Tuning a minibinder against a bacterial Xaa-Pro dipeptidase

The binder covers a surface of bacterial Xaa-Pro dipeptidase built from helices and loops, where aromatic and aliphatic side chains lie beside acidic ones. The binder itself has 65 residues, arranged as a helix and three strands.

Target sequence: MTAVTARLPEQFADLEPFARIWSLETGQQRWEQRLRSTMAELQAFYDAVFPRAEAILEYLDPLPLDDLPDQAINLMRLLYSLSIVSMATDLFKQPKTPDSGATYLDWVIEPFP

Starting binder: GERIAFSLGEVPPDLMPEYLRVMRRIFKLMERLSELRKDSKYVYSFILEQIGNKVELTIIQRKRQ

In silico complex, binder last:
């Protein structure tokens, strides 16, 4: 393991600061990060990552999902964080899930991406 | 299997087509990964639908064979 190994592939180096915060191993960790974030922080993440989402998906498309390199895993986890953050920025307009809508999603942490 | 539907709320009309396209692809990736992970008791399907200016997400959870 090299001390200078980036979390993301070079073409996504501009997203590295977000990967350190958001490229988290579990759905629970990503939900908890959202809850401790301000709307301004969530919006900054969304504004940076959402426009790159299709490029990230194209990067991942040819790769074997059952044998991804670490940098590809980090990209994939970043997209999963995007899905959760987009709920707060576009749908809920708050970090916390409303009482009903996403209750099962919050509860289902069995190796759910 | 078990079916759970969520109404996720309103998406700005100008953003709606791009939002659905991107989010459907992300959820499809989640779906494929859930099929490949042998250590999970469950596999998942995700359906993202536009209803007017709102988006609804349906999650289908099935026990792994």
């Amino acid at each position: 393991m090299t001390a200078v190994t980036a979390r993301l592939p070079e073409q996504f180096a501009d997203l590295e600061p977000f990967a350190r915060i958001w490229s988290l191993e579990t759905g629970q960790q990503r939900w908890e990060q959202r809850l401790r974030s301000t709307m301004a922080e969530l919006q900054a993440f969304y504004d940076a990552v959402f426009p790159r989402a299709e490029a990230i998906l194209e990067y991942l498309d040819p790769l074997p999902l059952d044998d991804l390199p670490d940098q590809a895993i980090n990209l994939m986890r970043l997209l999963y964080s995007l899905s959760i953050v987009s709920m707060a920025t576009d749908l809920f307009k708050q970090p916390k899930t409303p009482d009903s809508g996403a209750t099962y999603l919050d509860w289902v942490i069995e190796p759910f991406p | 299997g078990e079916r759970i539907a969520f109404s996720l709320g309103e998406v700005p009309p100008d953003l709606m087509p791009e939002y659905l396209r991107v989010m459907r692809r992300i959820f499809k990736l989640m779906e494929r990964l859930s099929e490949l992970r042998k250590d999970s008791k469950y596999v998942y399907s995700f359906i993202l639908e536009q209803i007017g200016n709102k988006v609804e997400l349906t999650i289908i959870q099935r026990k792994r064979q």

Every structure and change in binding described here is a computational prediction, not a laboratory observation. Each trial mutates the reference, meaning the best design so far, and is compared with it. Mutated residues always belong to the binder.

Trial 1. E10Y, written from here on as E10→Y, replaces a first-strand glutamate that only grazes target D90. The variant shows better predicted binding and becomes the reference. Y10 rests against target Q94, while binder R25 gains a salt bridge to target E54 and binder I4 leaves target Y104. Exchanging an acid near another acid for a broad, neutral ring plausibly suits this spot.

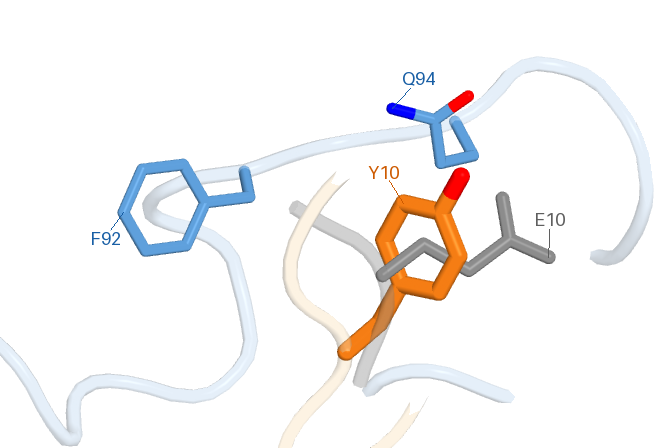
E10→Y, with the old side chain in gray, the new one in orange, and target F92 and Q94 in blue. Dashes in these pictures mark polar contacts in a single prediction; the text follows the consensus of the predictions, so the two can differ.

Trial 2. L8→I changes a strand residue with no lasting contact. In the helix, V22→I alters a contact with target F50 and E54, and L33→Y one with target L65, M76 and Y80. Applied to this binder, the set is predicted to be beneficial, and it is kept. I8 reaches target M87, I22 retains its partners, and Y33 trades target Y80 for P113. Larger helix side chains may fill the interface better, though no mutation is isolated.

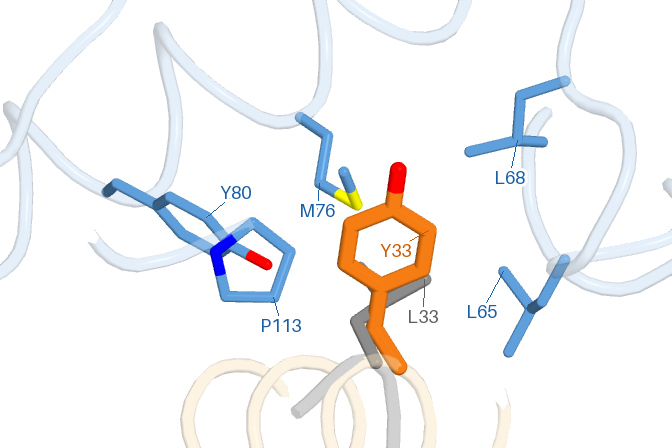
L33→Y among target L65, L68, M76, Y80 and P113.

Trial 3. S7→F replaces a strand serine brushing target S100 and G101, P12→D a loop proline against target F92, and K54→E a third-strand lysine without a regular partner. Together they appear to have little effect on predicted binding, so the reference stands. F7 meets target W31, M87 and A102, but D12 loses F92 and position 54 stays free. A hydrophobic gain and loss may cancel.

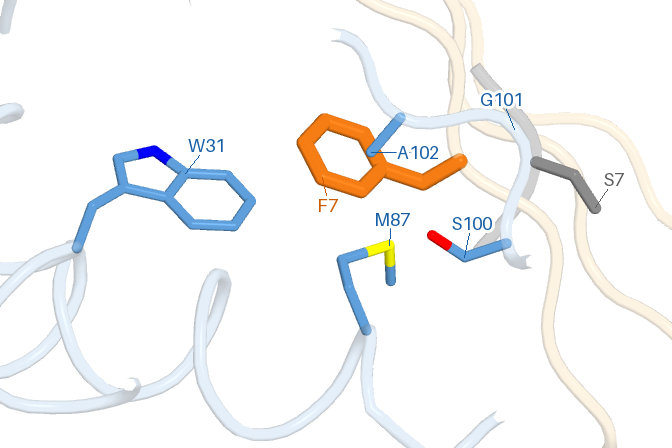
S7→F with target W31, M87, S100, G101 and A102.

Trial 4. Y10→A removes the ring at target Q94, where there is also a backbone hydrogen bond. R37→V changes a loop residue skimming target F112 and P113, and F46→N a second-strand ring against F112. Swapped into the reference, these changes severely impair modelled binding and are dropped. A10 only grazes target F92, and neither V37 nor N46 holds a contact. Losing both aromatic rings is the likely cost.

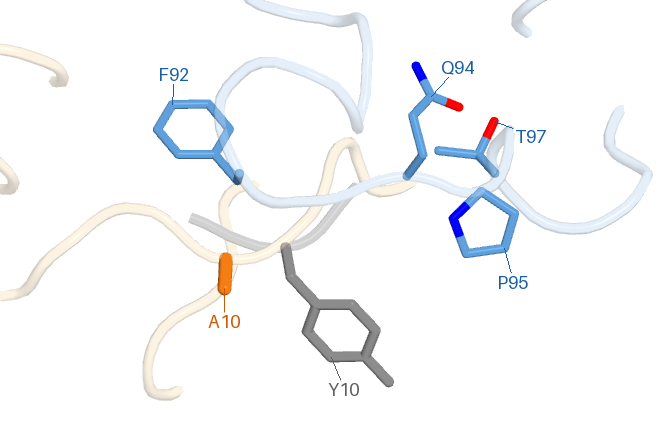
Y10→A beside target F92, Q94, P95 and T97.

Trial 5. L29→Y and R32→Y alter helix residues lying against target L65, with L29 also touching target M76, while F46→L removes the ring at target F112. This variant shows poorer predicted binding and is set aside. Y29 contacts target L57, L60 and L65 and hydrogen-bonds to D61, but leaves M76. Y32 merely skims L65, L46 loses F112, and binder R25 loses its bridge to target E54. These losses may outweigh the new hydrogen bonds.

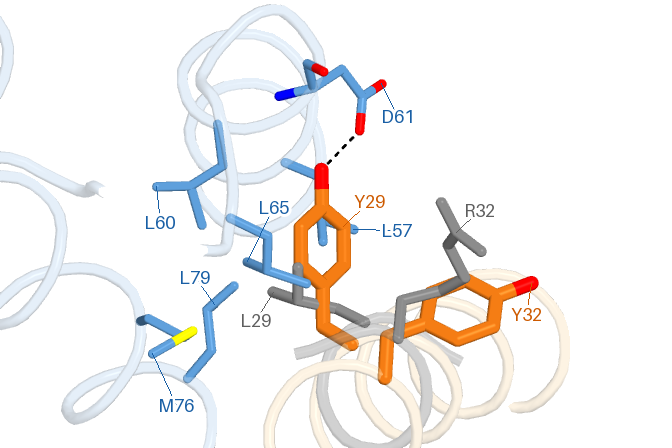
L29→Y and R32→Y with target L57, L60, D61, L65, M76 and L79.

Trial 6. S7→F and G9→Y enlarge small strand residues, the first brushing target S100 and G101, the second target T89. F27→Y adds a hydroxyl to a helix ring against target S83. Applied together, they are predicted to benefit binding, giving a new reference. F7 nestles against target W31, M87 and L105, Y9 joins it at M87, and Y27 stays on S83. Covering this hydrophobic patch probably helps, and unlike in trial 3, binder P12 is retained.

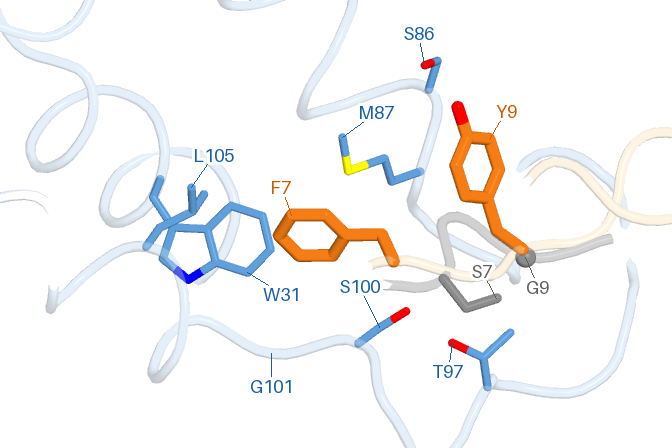
S7→F and G9→Y with target residues including W31, M87 and L105.

Trial 7. R21→N replaces a helix arginine that forms a salt bridge with target E54. It appears to leave computed binding about the same and is not adopted. N21 hardly reaches E54, and binder R25 loses its bridge to target D61, while binder M23 gains target F50 and L82. The new packing may compensate, or these bridges may contribute little.

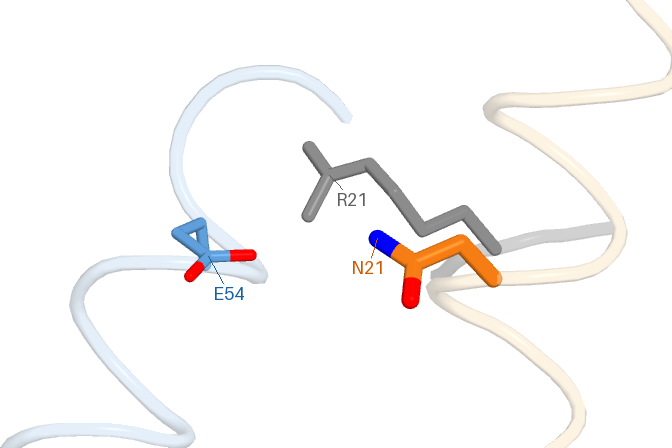
R21→N next to target E54.

Trial 8. F7→M removes the ring against target W31, M87 and L105. Y9→V and the third-strand mutation L57→Y change other binder residues touching M87. Swapped into the reference, the set sharply weakens predicted binding and is discarded. The binder shifts, putting M7 on target F92 and V9 on target L91 and F92, while Y57 keeps M87. The first-strand rings may be what seats this edge of the binder.

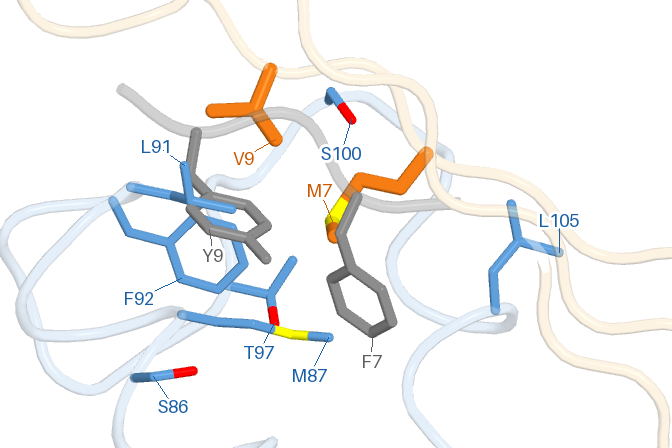
F7→M and Y9→V with target residues including M87, L91, F92 and L105.

Trial 9. Y33→F takes the hydroxyl from a ring at target M76. On the second strand, Y42→S removes a ring against target E110, and Y44→K one against target F112 and P113. The variant shows poorer modelled binding and is not kept. F33 touches target L65, M76 and P113, but S42 and K44 find no stable partner. The strand's lost hold on the target loop is the likelier cause.

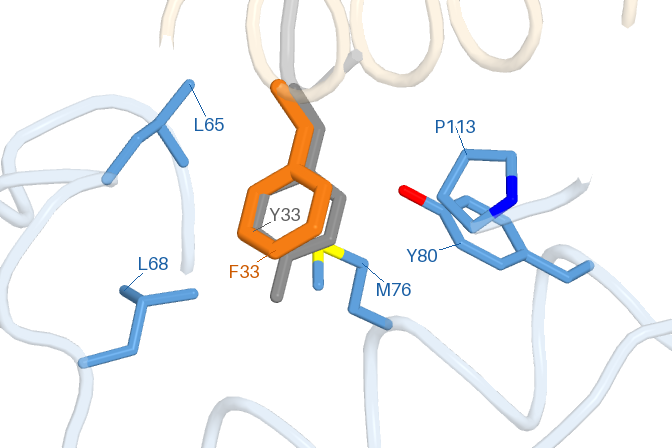
Y33→F among target L65, L68, M76, Y80 and P113.

Trial 10. I8→H changes a residue now only skimming target T97, D99 and S100. P12→Y and S40→H replace loop residues resting on target F92 and P111, respectively. Applied to this binder, they are predicted to be detrimental, and the reference stays. H8 grazes S100, Y12 moves to target K93, H40 scarcely reaches P111, and binder D39 loses P111. Bulkier side chains may fit these loops less well.

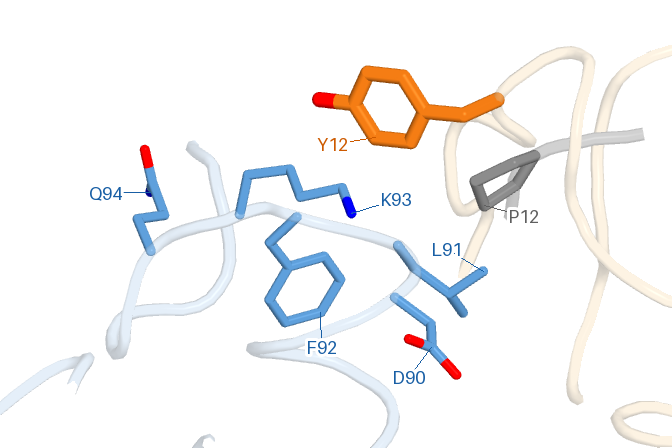
P12→Y beside target D90, L91, F92, K93 and Q94.

Trial 11. P12→W replaces the proline at target F92, M23→V shortens a helix residue at target S83, and Y44→I removes the ring at target F112 and P113. The combination appears to impair predicted binding greatly and is dropped. W12 has no lasting contact, V23 brushes target S86, and I44 moves to target P111. The binder shifts, and its F7 leaves target W31 and M87, so disruption beyond the mutated sites may explain the large loss.

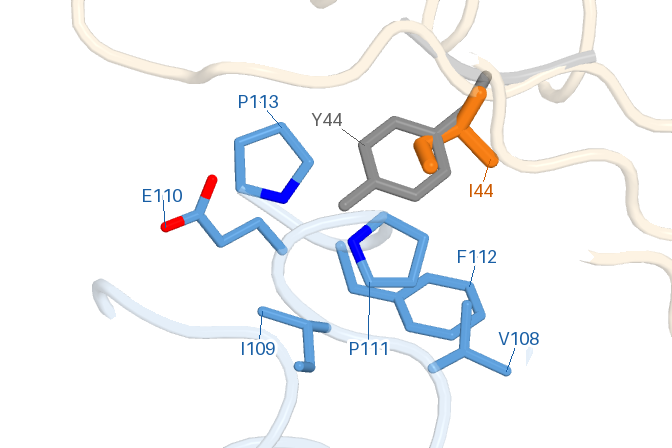
Y44→I along target residues V108 to P113.

Trial 12. R32→Y, this time alone, replaces the helix arginine lying against target L65. Swapped into the reference, it does not appreciably alter predicted binding and is not retained. Y32 makes only glancing contact with L65, suggesting that this contact matters little. Although the reference has since changed, this points to L29→Y or F46→L as the trouble in trial 5.

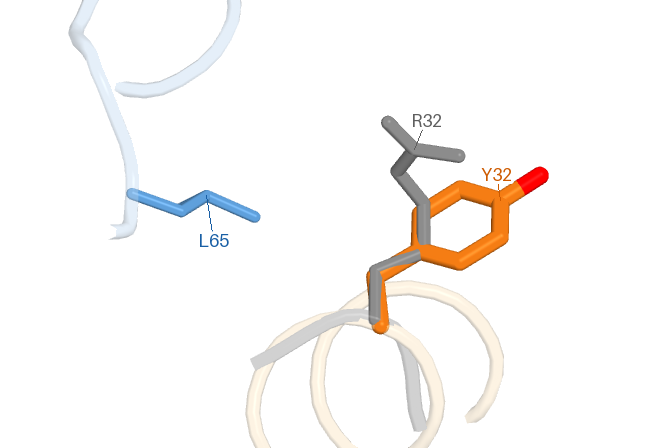
R32→Y next to target L65.

Trial 13. L36→K puts a charge at the end of the helix, where leucine touches target L65 and D66. The variant shows essentially unchanged computed binding, so the reference stands. K36 keeps both partners, perhaps because lysine's long hydrocarbon stem can stand in for leucine.

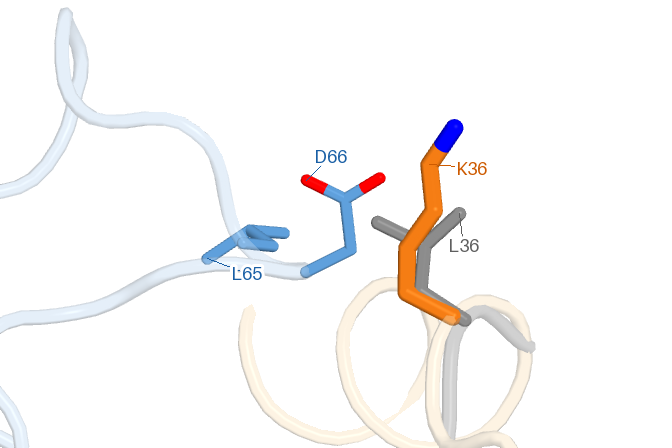
L36→K beside target L65 and D66.

Trial 14. R32→F changes a contact with target L65, L36→H one with target L65 and D66, and Y44→M one with target F112 and P113. Applied together, they are predicted to be strongly detrimental and are discarded. F32 and H36 touch only L65, and M44 only F112. Binder M30 also loses P113, and binder D39 loses target P111. Since positions 32 and 36 tolerate other substitutions, losing Y44 is the leading suspect, though unproven.

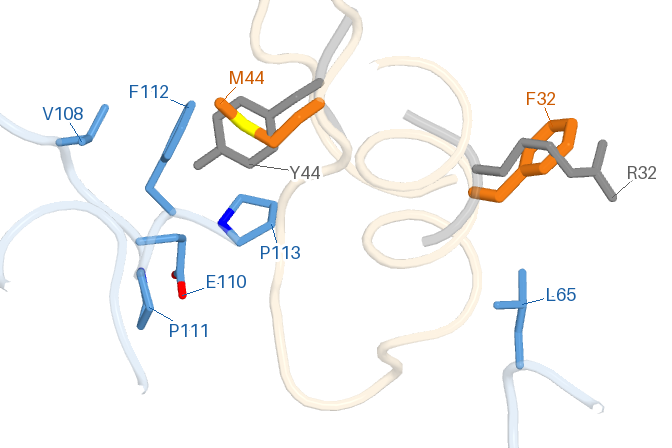
Y44→M and R32→F with target L65, V108, E110, P111, F112 and P113.

Trial 15. F7→S removes the ring at target W31, M87 and L105, Y10→N the ring at target Q94 and T97, and Y33→E the ring at target M76. The set appears to impair modelled binding severely and is rejected. The binder moves, leaving S7 unpartnered and N10 just brushing target L91. E33 touches target M76 and Y80 and hydrogen-bonds to Y80, which probably cannot repay so much lost aromatic surface.

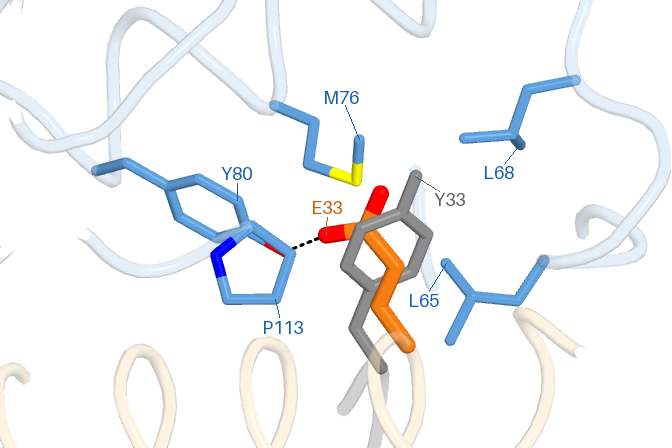
Y33→E among target L65, L68, M76, Y80 and P113.

Trial 16. L36→K changes the leucine at target L65 and D66, S40→W the serine at target P111, and Y42→R the ring at target E110. Swapped into the reference, they greatly weaken predicted binding and are dropped. W40 spreads over target P111, F112 and P113, but the binder shifts, K36 and R42 lose their partners, and binder F7 leaves target W31. Added bulk at 40 or the missing ring at 42 may unseat it.

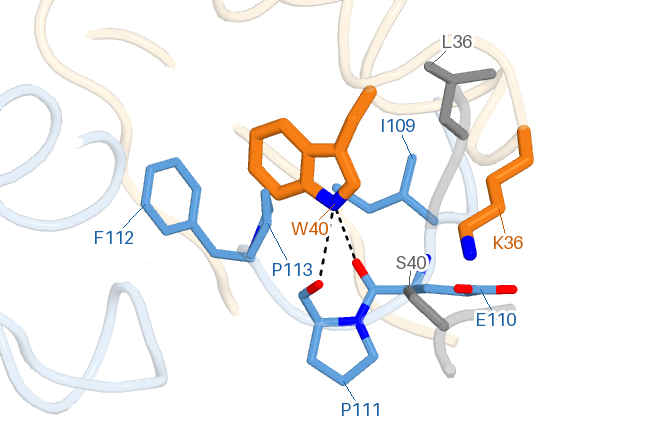
S40→W and L36→K, with the old binder laid onto the new pose, beside target I109 to P113.

The best design overall comes from trial 6. It carries S7→F, L8→I, G9→Y, E10→Y, V22→I, F27→Y and L33→Y, and is predicted to bind far better than the start, with a confidently modelled interface.

Final binder: GERIAFFIYYVPPDLMPEYLRIMRRIYKLMERYSELRKDSKYVYSFILEQIGNKVELTIIQRKRQ

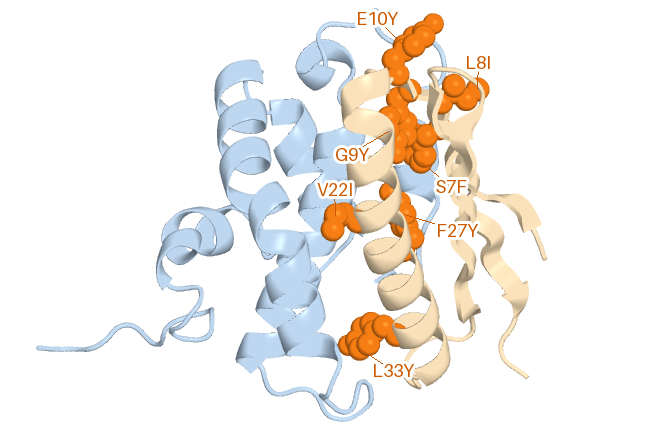
The whole final complex, with the target pale blue, the binder pale orange, and side chains that differ from the start as orange spheres.

The predictions favor a binder with aromatic strands and a hydrophobic helix face, although most of the evidence comes from grouped mutations. On the first strand, they favor F7 and Y9 around target M87, and Y10 at target Q94, the only improvement tested alone. On the helix, I22, I26, L29, M30 and Y33 cover target F50, L57, L65, M76, L79 and Y80, while R25 pairs with target E54 and D61. On the second strand, they favor rings at 42, 44 and 46 against the target loop from E110 to P113.

Binder positions 21, 32 and 36 each tolerate the single substitution tried. The predictions argue against bulky residues at loop positions 12 and 40, and above all against trading the strand rings for non-aromatic side chains, even when new contacts appear elsewhere.